# Mutating a nanobody against a bacterial DNA-binding domain protein

A phenylalanine on a loop of the target is the landmark of this site: four side chains of the starting nanobody rest against it. The target is a bacterial methylated-DNA-[protein]-cysteine S-methyltransferase DNA binding domain-containing protein. All structures and binding effects here are computed, not measured.

Target sequence: MAPDRHQAIIDAIRDIPEGFVRTYGDVSPGAPRLSARLLATGQVPDGLPWWRVVRADGSLAVGEEQRQRLWAEGVPFKGNKVDLEIARIPHEP

Starting nanobody: QLQLVESGGGLVQAGGSMRLSCAASRNIGNDLIGWHRQAPGKQRELVAKIYRGTTGYADSVKGRFTISRDNTKNTVYLQMNSLKVEDTAVYYCAAYRLRSTDGYWGQGTQVTVSS

A model of the two together, with the target as the first chain:
Amino acid sequence: MAPDRHQAIIDAIRDIPEGFVRTYGDVSPGAPRLSARLLATGQVPDGLPWWRVVRADGSLAVGEEQRQRLWAEGVPFKGNKVDLEIARIPHEP
Amino acid sequence: QLQLVESGGGLVQAGGSMRLSCAASRNIGNDLIGWHRQAPGKQRELVAKIYRGTTGYADSVKGRFTISRDNTKNTVYLQMNSLKVEDTAVYYCAAYRLRSTDGYWGQGTQVTVSS
């Protein structure tokens, strides 16, 4: 994987403001599994707001810790899923 | 440095309307702007957002609240219609510049809806 693509994913995650989310596909257009793998393997800088990245349907890959962090930041939920209509911002190229 | 000042809050009877303003000390046309609210003893929640031409609303306010922007006045508005007692909260505007770890917040304006 070229360093520019990893850095673009990292930047797109870093840019997610408190109270908002992006999906794995938002931060890695065309390759949502790449962003999931980078986060799962820790190939990201310390302090990156990994909890602000959610699945395409708003469900949470990491479970209760992720839910608690998002809830504390004021992210709205519809049941167990993030309310993407209000909380999602797409990555701007 | 950005300063945000909310205004327009106050007391209103249920079923009434109110417009909040968020005045910015500089142009915020490319910032992500959110209206948040916090009722006593509850977590702060995002209720409306505007980013460039895109808006979004929490389920609890859809169809009743409208966020809008006047870039010539560096001001974002929240029009609140059909108000309910449950809308009682301190309302904050926040501005986020993408590629920044910090947001800028106003001091808040109280909205109290009486039955």

Numbering runs sequentially along each chain, not by an antibody scheme. The phenylalanine is target F20, met by binder L32 in CDR1, L46 in the framework, K49 in CDR2 and Y96 in CDR3. Nearby, target P17, I86 and I89 offer more nonpolar surface. Binder R44, R52, D59 and K62 form salt bridges with target E18, E92, K78 and E85, respectively. Every mutation is in the binder and is made on the best design so far.

Design 1. G56L puts leucine in place of a CDR2 glycine that only grazes target E85 and I86. Applied to the starting nanobody, it is predicted to be detrimental to binding. No reliable pose emerges, so the cause is uncertain: leucine may lack room, or the loop may need the backbone freedom of glycine. G56 stays.

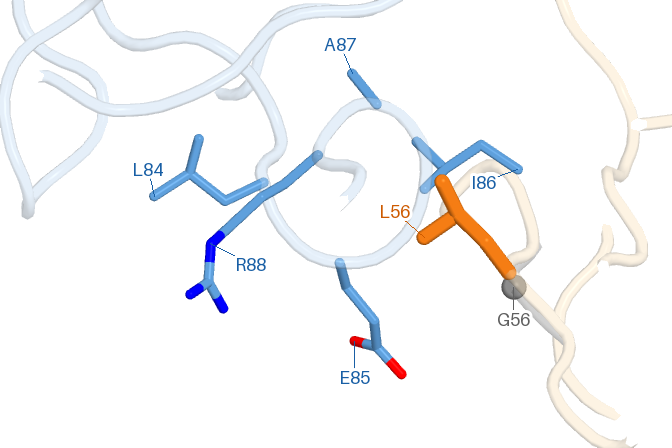
G56L, with the variant laid onto the earlier pose, showing the old residue in gray, the new one in orange and target L84 through R88 in blue. In every panel, a dashed line is a polar contact in that particular model; only those that persist from model to model count as bonds in the text.

Design 2. R52Y exchanges the CDR2 arginine that pairs with target E92 for tyrosine. The predicted direction for binding is upward. Y52 lies against target P93, and binder L98 gains contact with target D15, although contacts with target W71 and P76 and a hydrogen bond to the target I86 backbone disappear. Aromatic rings often sit well on proline, which may be worth more here than an exposed salt bridge. R52Y is carried forward.

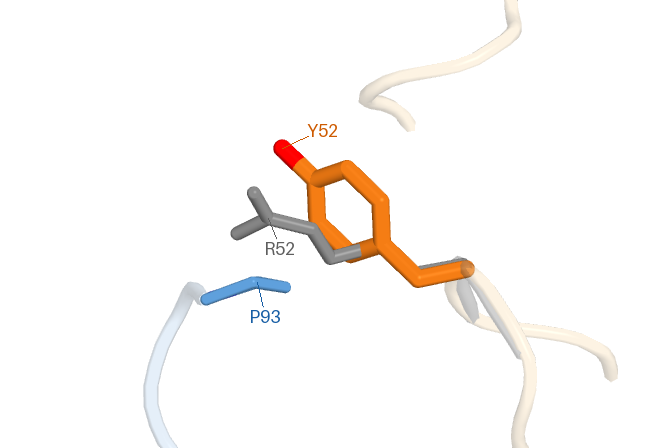
R52Y beside target P93, with the old binder laid onto the new pose.

Design 3. Y51K places lysine at the neighbouring CDR2 position, where tyrosine rests on target I89 and P90. Carrying it, the nanobody is expected to bind far worse than the best design so far. The complex cannot be modelled with confidence. A flexible, charged chain is probably a poor substitute for a broad ring on these nonpolar residues, and Y51 is retained.

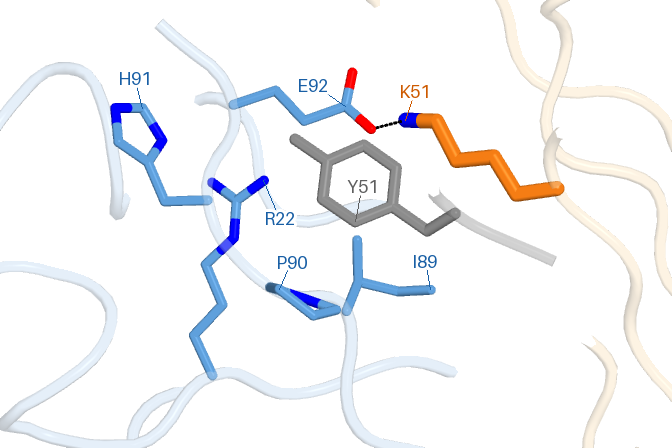
Y51K with target R22 and I89 through E92.

Design 4. K49W replaces a CDR2 lysine that touches target I86 and hydrogen-bonds to the target backbone at E85 and R88. In this variant, the predicted interaction is about as strong as before. W49 contacts target F20, I86 and P90 and bonds to the I86 backbone. Elsewhere, contacts with target P90, W71 and E18 appear, while one with D15 goes. Added packing may roughly offset the lost hydrogen bonding. K49 stays.

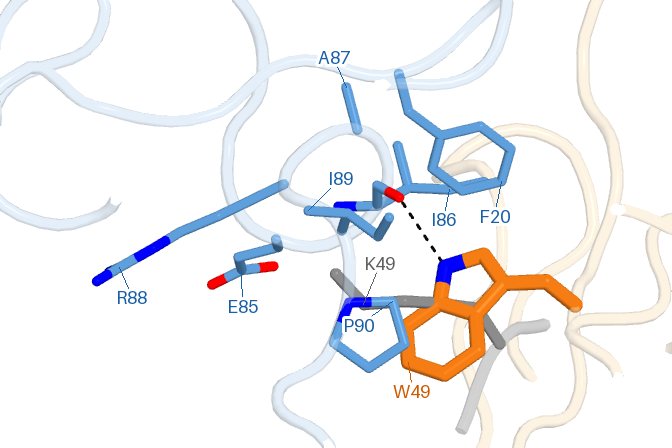
K49W with target F20 and E85 through P90.

Design 5. Y96M substitutes methionine for the CDR3 tyrosine lying against target P17 and F20. The mutation is predicted to make the nanobody bind worse. M96 still reaches P17 but loses F20, and binder L98 and R99 let go of target D15. New framework contacts with target W71, E18 and G74 do not compensate. A ring seems better shaped to span both the proline and the phenylalanine, and the mutation is dropped.

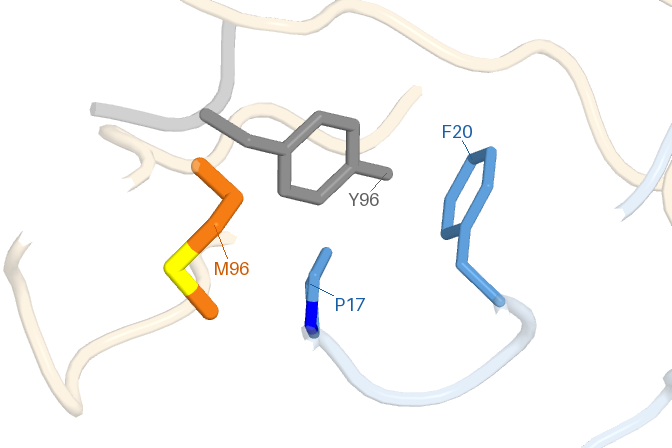
Y96M beside target P17 and F20.

Design 6. R99F puts phenylalanine in place of a CDR3 arginine that has a salt bridge to target D11 and a backbone hydrogen bond with target D15. Against the best design so far, it ranks far lower for predicted binding. There is no trustworthy pose to inspect, but trading a positive charge for a hydrophobic ring plausibly suits this acidic surface poorly. R99 remains.

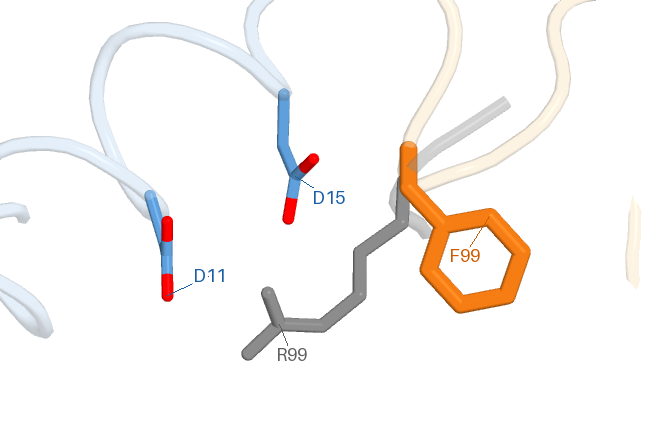
R99F with target D11 and D15.

Design 7. Y52I changes the tyrosine on target P93 to isoleucine. This is predicted to harm binding. I52 makes no lasting contact with the target, and binder L98 leaves target D15, even as the framework picks up target W71, E18 and G74. Hydrophobicity alone appears insufficient at position 52, perhaps because the shorter, branched chain cannot reach the proline. Y52 is kept.

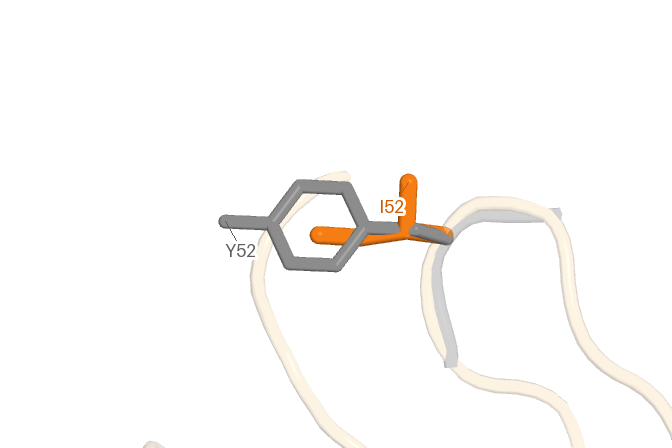
Y52I, with the old binder laid onto the new pose and no target residue close enough to draw.

Design 8. Y52V tries valine in place of the same tyrosine on target P93. Predicted binding moves downward. V52 also finds no steady partner. Binder K49 gains a hydrogen bond to the target I86 backbone, but binder L98 and R99 lose target D15. The result supports the idea that this position needs reach, and tyrosine again stays.

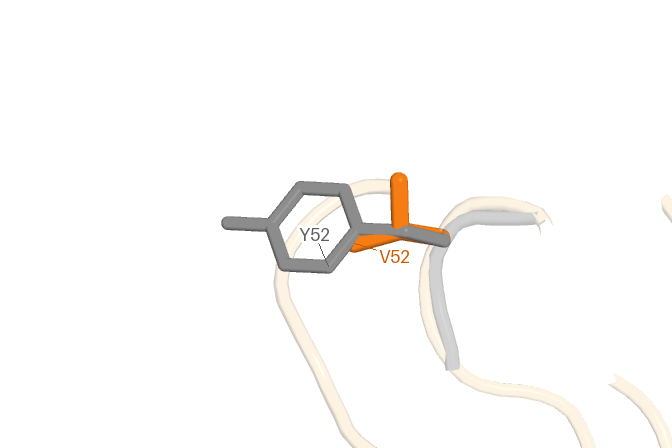
Y52V, with the old binder overlaid on the new pose and no target residue within drawing distance.

Design 9. G56I introduces isoleucine at the glycine that lightly brushes target E85 and I86. With it, the nanobody is predicted to bind far worse than the best design so far, and no dependable pose is found. Isoleucine branches next to the backbone, so it could both crowd the target and restrict the loop. Either explanation also fits leucine, and G56 is retained.

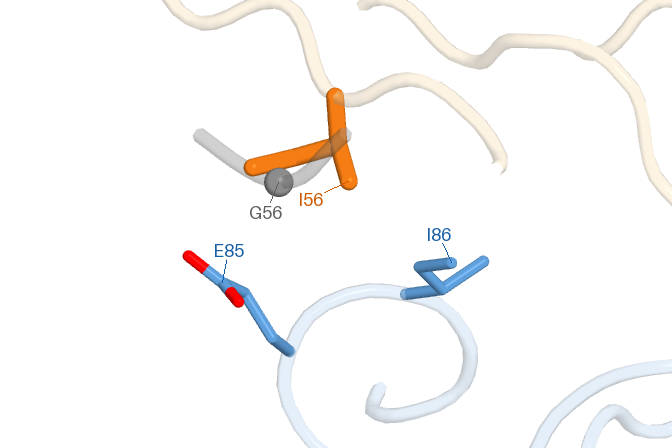
G56I beside target E85 and I86.

Design 10. Y96F, R97K and T101S change CDR3 together. Y96 rests on target P17 and F20, while R97 and T101 have no steady target contact. In this variant, the modelled interaction is strengthened. F96 keeps both partners, and K97 and S101 remain without any. Binder Q43 gains target W71 and the A72 backbone, and binder R44 pairs with target E18, while binder L98 and R99 lose target D15. This design alone cannot apportion the credit. All three mutations are carried forward.

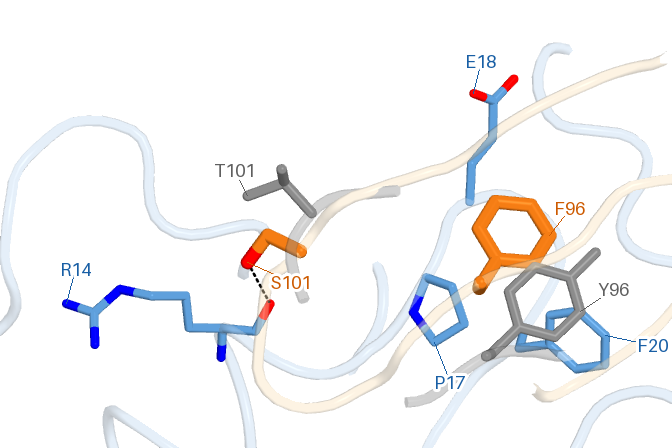
Y96F and T101S with target R14, P17, E18 and F20.

Design 11. D31Y replaces a CDR1 aspartate that has no stable contact with the target. The mutation is predicted to make the nanobody bind better. Y31 has no stable contact either, but binder L98 and R99 regain target D15. Direct contacts at position 31 do not explain the gain; tyrosine may help position CDR3, or removing a negative charge may help near an acidic site. D31Y is carried forward.

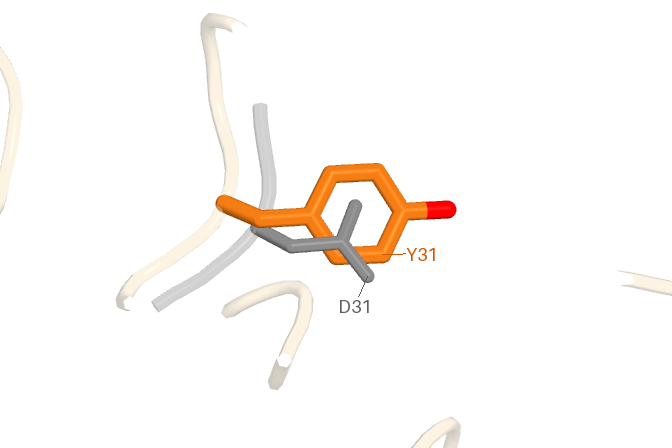
D31Y, with no target residue near enough to be drawn.

Design 12. L32F enlarges the CDR1 leucine that sits against target F20 and I89. Compared with the best design so far, it ranks far lower for predicted binding. The nanobody can no longer be placed with confidence. Both side chains are hydrophobic, so shape is the likelier problem: a rigid ring may not fit where leucine does. L32 stays.

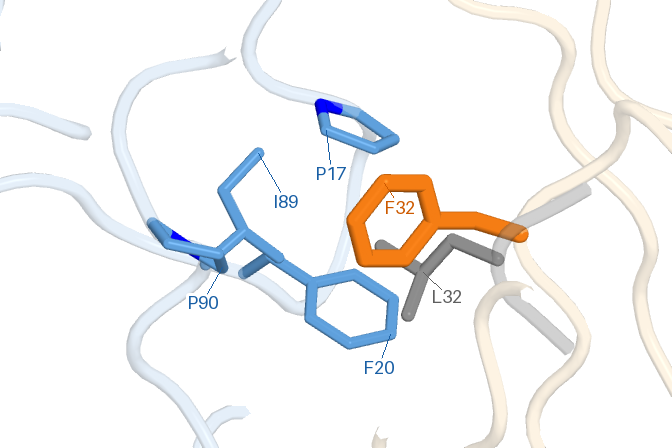
L32F among target P17, F20, I89 and P90.

Design 13. Y52R returns the tyrosine on target P93 to the original arginine. Applied to this binder, it is predicted to be detrimental. The salt bridge with target E92 comes back, but binder K49 and T54 lose target P90, and K49 loses its bond to the target E85 backbone. Tyrosine thus outranks arginine in two backgrounds, possibly because it helps seat CDR2 along the target's tail. Y52 remains.

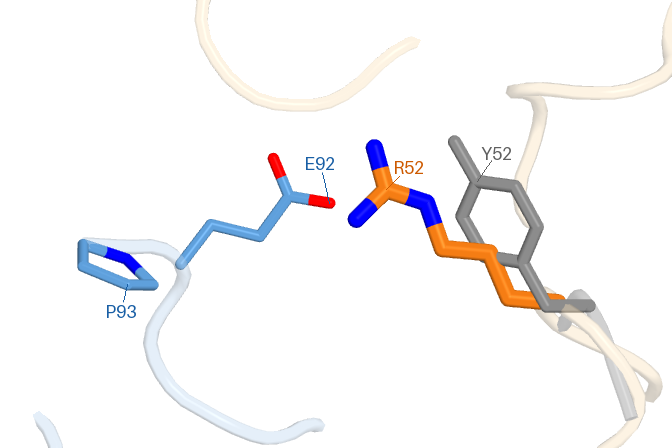
Y52R beside target E92 and P93.

Design 14. S100G removes the side chain of a CDR3 serine that just skims target D15. The computed direction for binding is downward. G100 makes a backbone hydrogen bond with D15, but binder L98 and R99 lose their hold on that residue. Binder L32 and Y51 add contacts with target P90 and P93, respectively. Glycine may loosen the loop at a cost that these gains cannot repay, and S100 is kept.

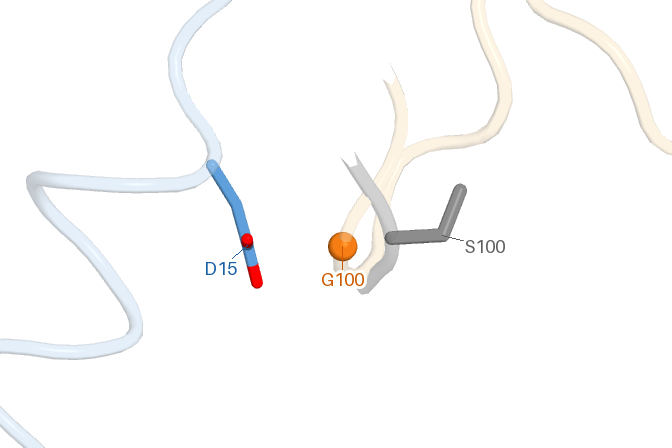
S100G beside target D15.

Design 15. F96Y restores the hydroxyl to the ring on target P17 and F20, leaving K97 and S101 in place. Carrying it, the nanobody is expected to bind far worse. Y96 touches the same partners, but binder L46 loses target G74 and P76, and binder K49 loses target P90, while binder L32 and Y51 gain proline contacts. The hydroxyl may be awkward to bury and so shift the interface. This isolates position 96 and shows that F96, which stays, matters to the prediction in this background.

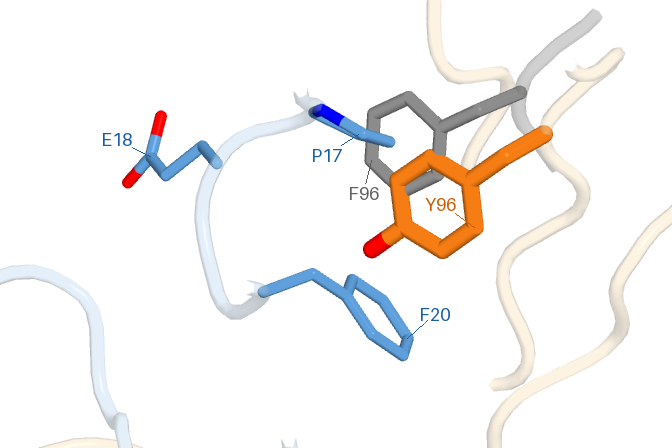
F96Y with target P17, E18 and F20.

Design 16. L32V shortens the leucine that meets target F20 and I89. In this variant, the predicted interaction is greatly weakened. V32 keeps F20 but touches target P90 instead of I89. Binder K49 and T54 lose P90, while binder R99 gains packing against target E92. Valine probably fills the space between F20 and I89 less completely, and L32 is retained.

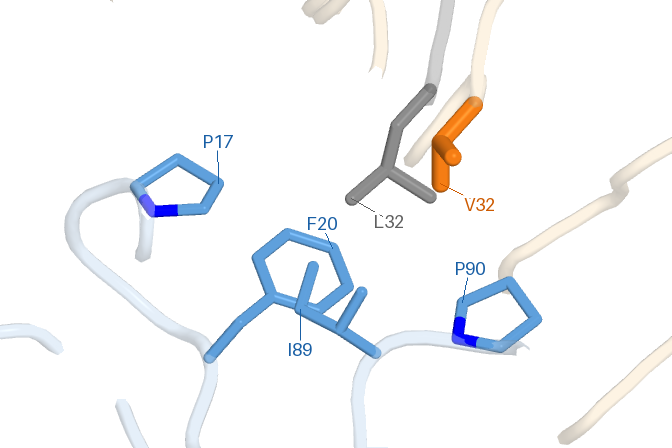
L32V with target P17, F20, I89 and P90.

Design 17. L32G removes the same leucine side chain from target F20 and I89 altogether. The mutation is predicted to make the nanobody bind far worse, and it yields no convincing pose. Glycine would likely leave a gap in the nonpolar core. Together with phenylalanine and valine, it suggests a narrow size preference at this position. L32 stays.

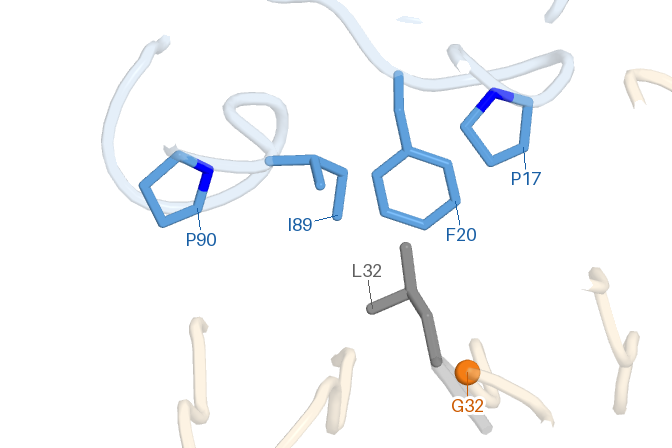
L32G near target P17, F20, I89 and P90.

Design 18. N30T swaps a CDR1 asparagine with no persistent target contact for threonine. Against the best design so far, it ranks about equally for predicted binding. T30 does not engage the target either, and no contacts change elsewhere. One small polar residue seems to serve as well as the other, and N30 is kept.

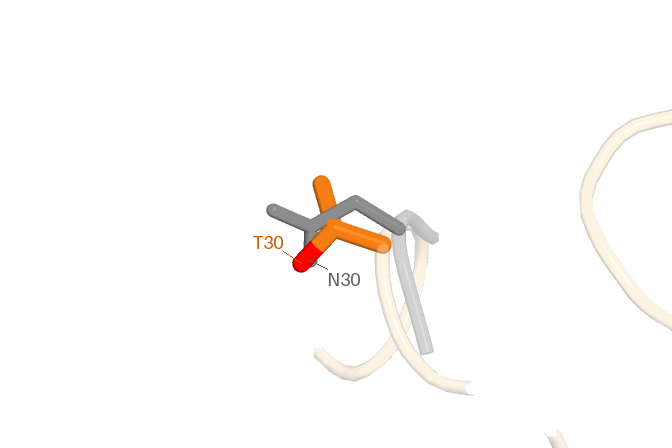
N30T, with no target residue close enough to show.

Design 19. L98R puts arginine in place of the CDR3 leucine that leans on target D15 and P17. It is predicted to be strongly detrimental to binding. R98 gives up both partners for a salt bridge with target E92. Binder K49 and T54 lose target P90, and K49 loses the target E85 backbone, just as with Y52R. The new charge pair apparently cannot make up for the lost packing, and L98 remains.

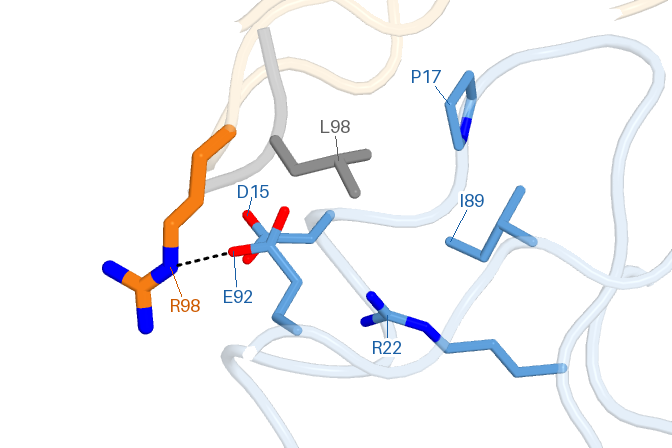
L98R with target D15, P17, R22, I89 and E92.

The best design overall is design 11, which carries D31Y, R52Y, Y96F, R97K and T101S. It is predicted to bind far better than the starting nanobody, and its interface is modelled with confidence.

Final nanobody: QLQLVESGGGLVQAGGSMRLSCAASRNIGNYLIGWHRQAPGKQRELVAKIYYGTTGYADSVKGRFTISRDNTKNTVYLQMNSLKVEDTAVYYCAAFKLRSSDGYWGQGTQVTVSS

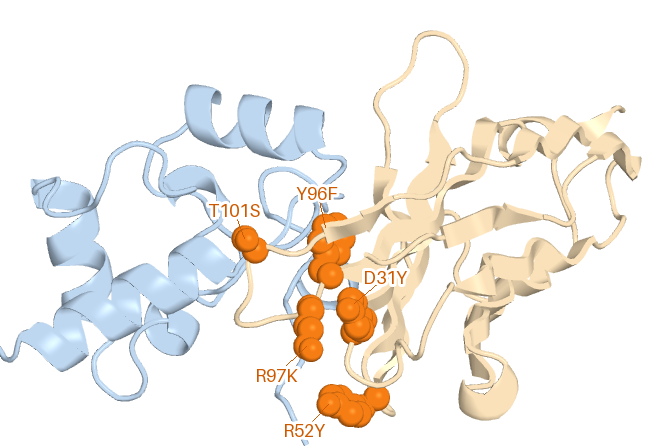
The whole final complex, with the target in pale blue, the binder in pale orange and the side chains that differ from the start as orange spheres.

For this target, the predictions favor a closely fitted nonpolar core around its F20. That means leucine at binder position 32, reaching target I89, and phenylalanine at 96, reaching target P17, supported by binder L46 and L98. Along the target's tail, they favor tyrosines at binder positions 51 and 52, against target P90 and P93. Binder K49 links the two regions through packing and hydrogen bonds to the target backbone, and tryptophan serves about as well there.

Around that core, the predictions favor glycine at binder position 56, serine at 100 and arginine at 99, which in the final complex bonds with target D15 and pairs with target E92. Tyrosine at binder position 31 appears to help indirectly. Binder R44, D59 and K62 supply salt bridges to target E18, K78 and E85, though no mutation tests them.

The changes to avoid are a larger or smaller residue at binder position 32, bulk at 56, tyrosine or methionine at 96, short branched chains at 52, phenylalanine at 99, and positive charges in place of the packing residues at 51, 52 and 98. Although the site is rich in acidic residues, the predictions favor keeping a well-fitted nonpolar contact over trading it for another salt bridge.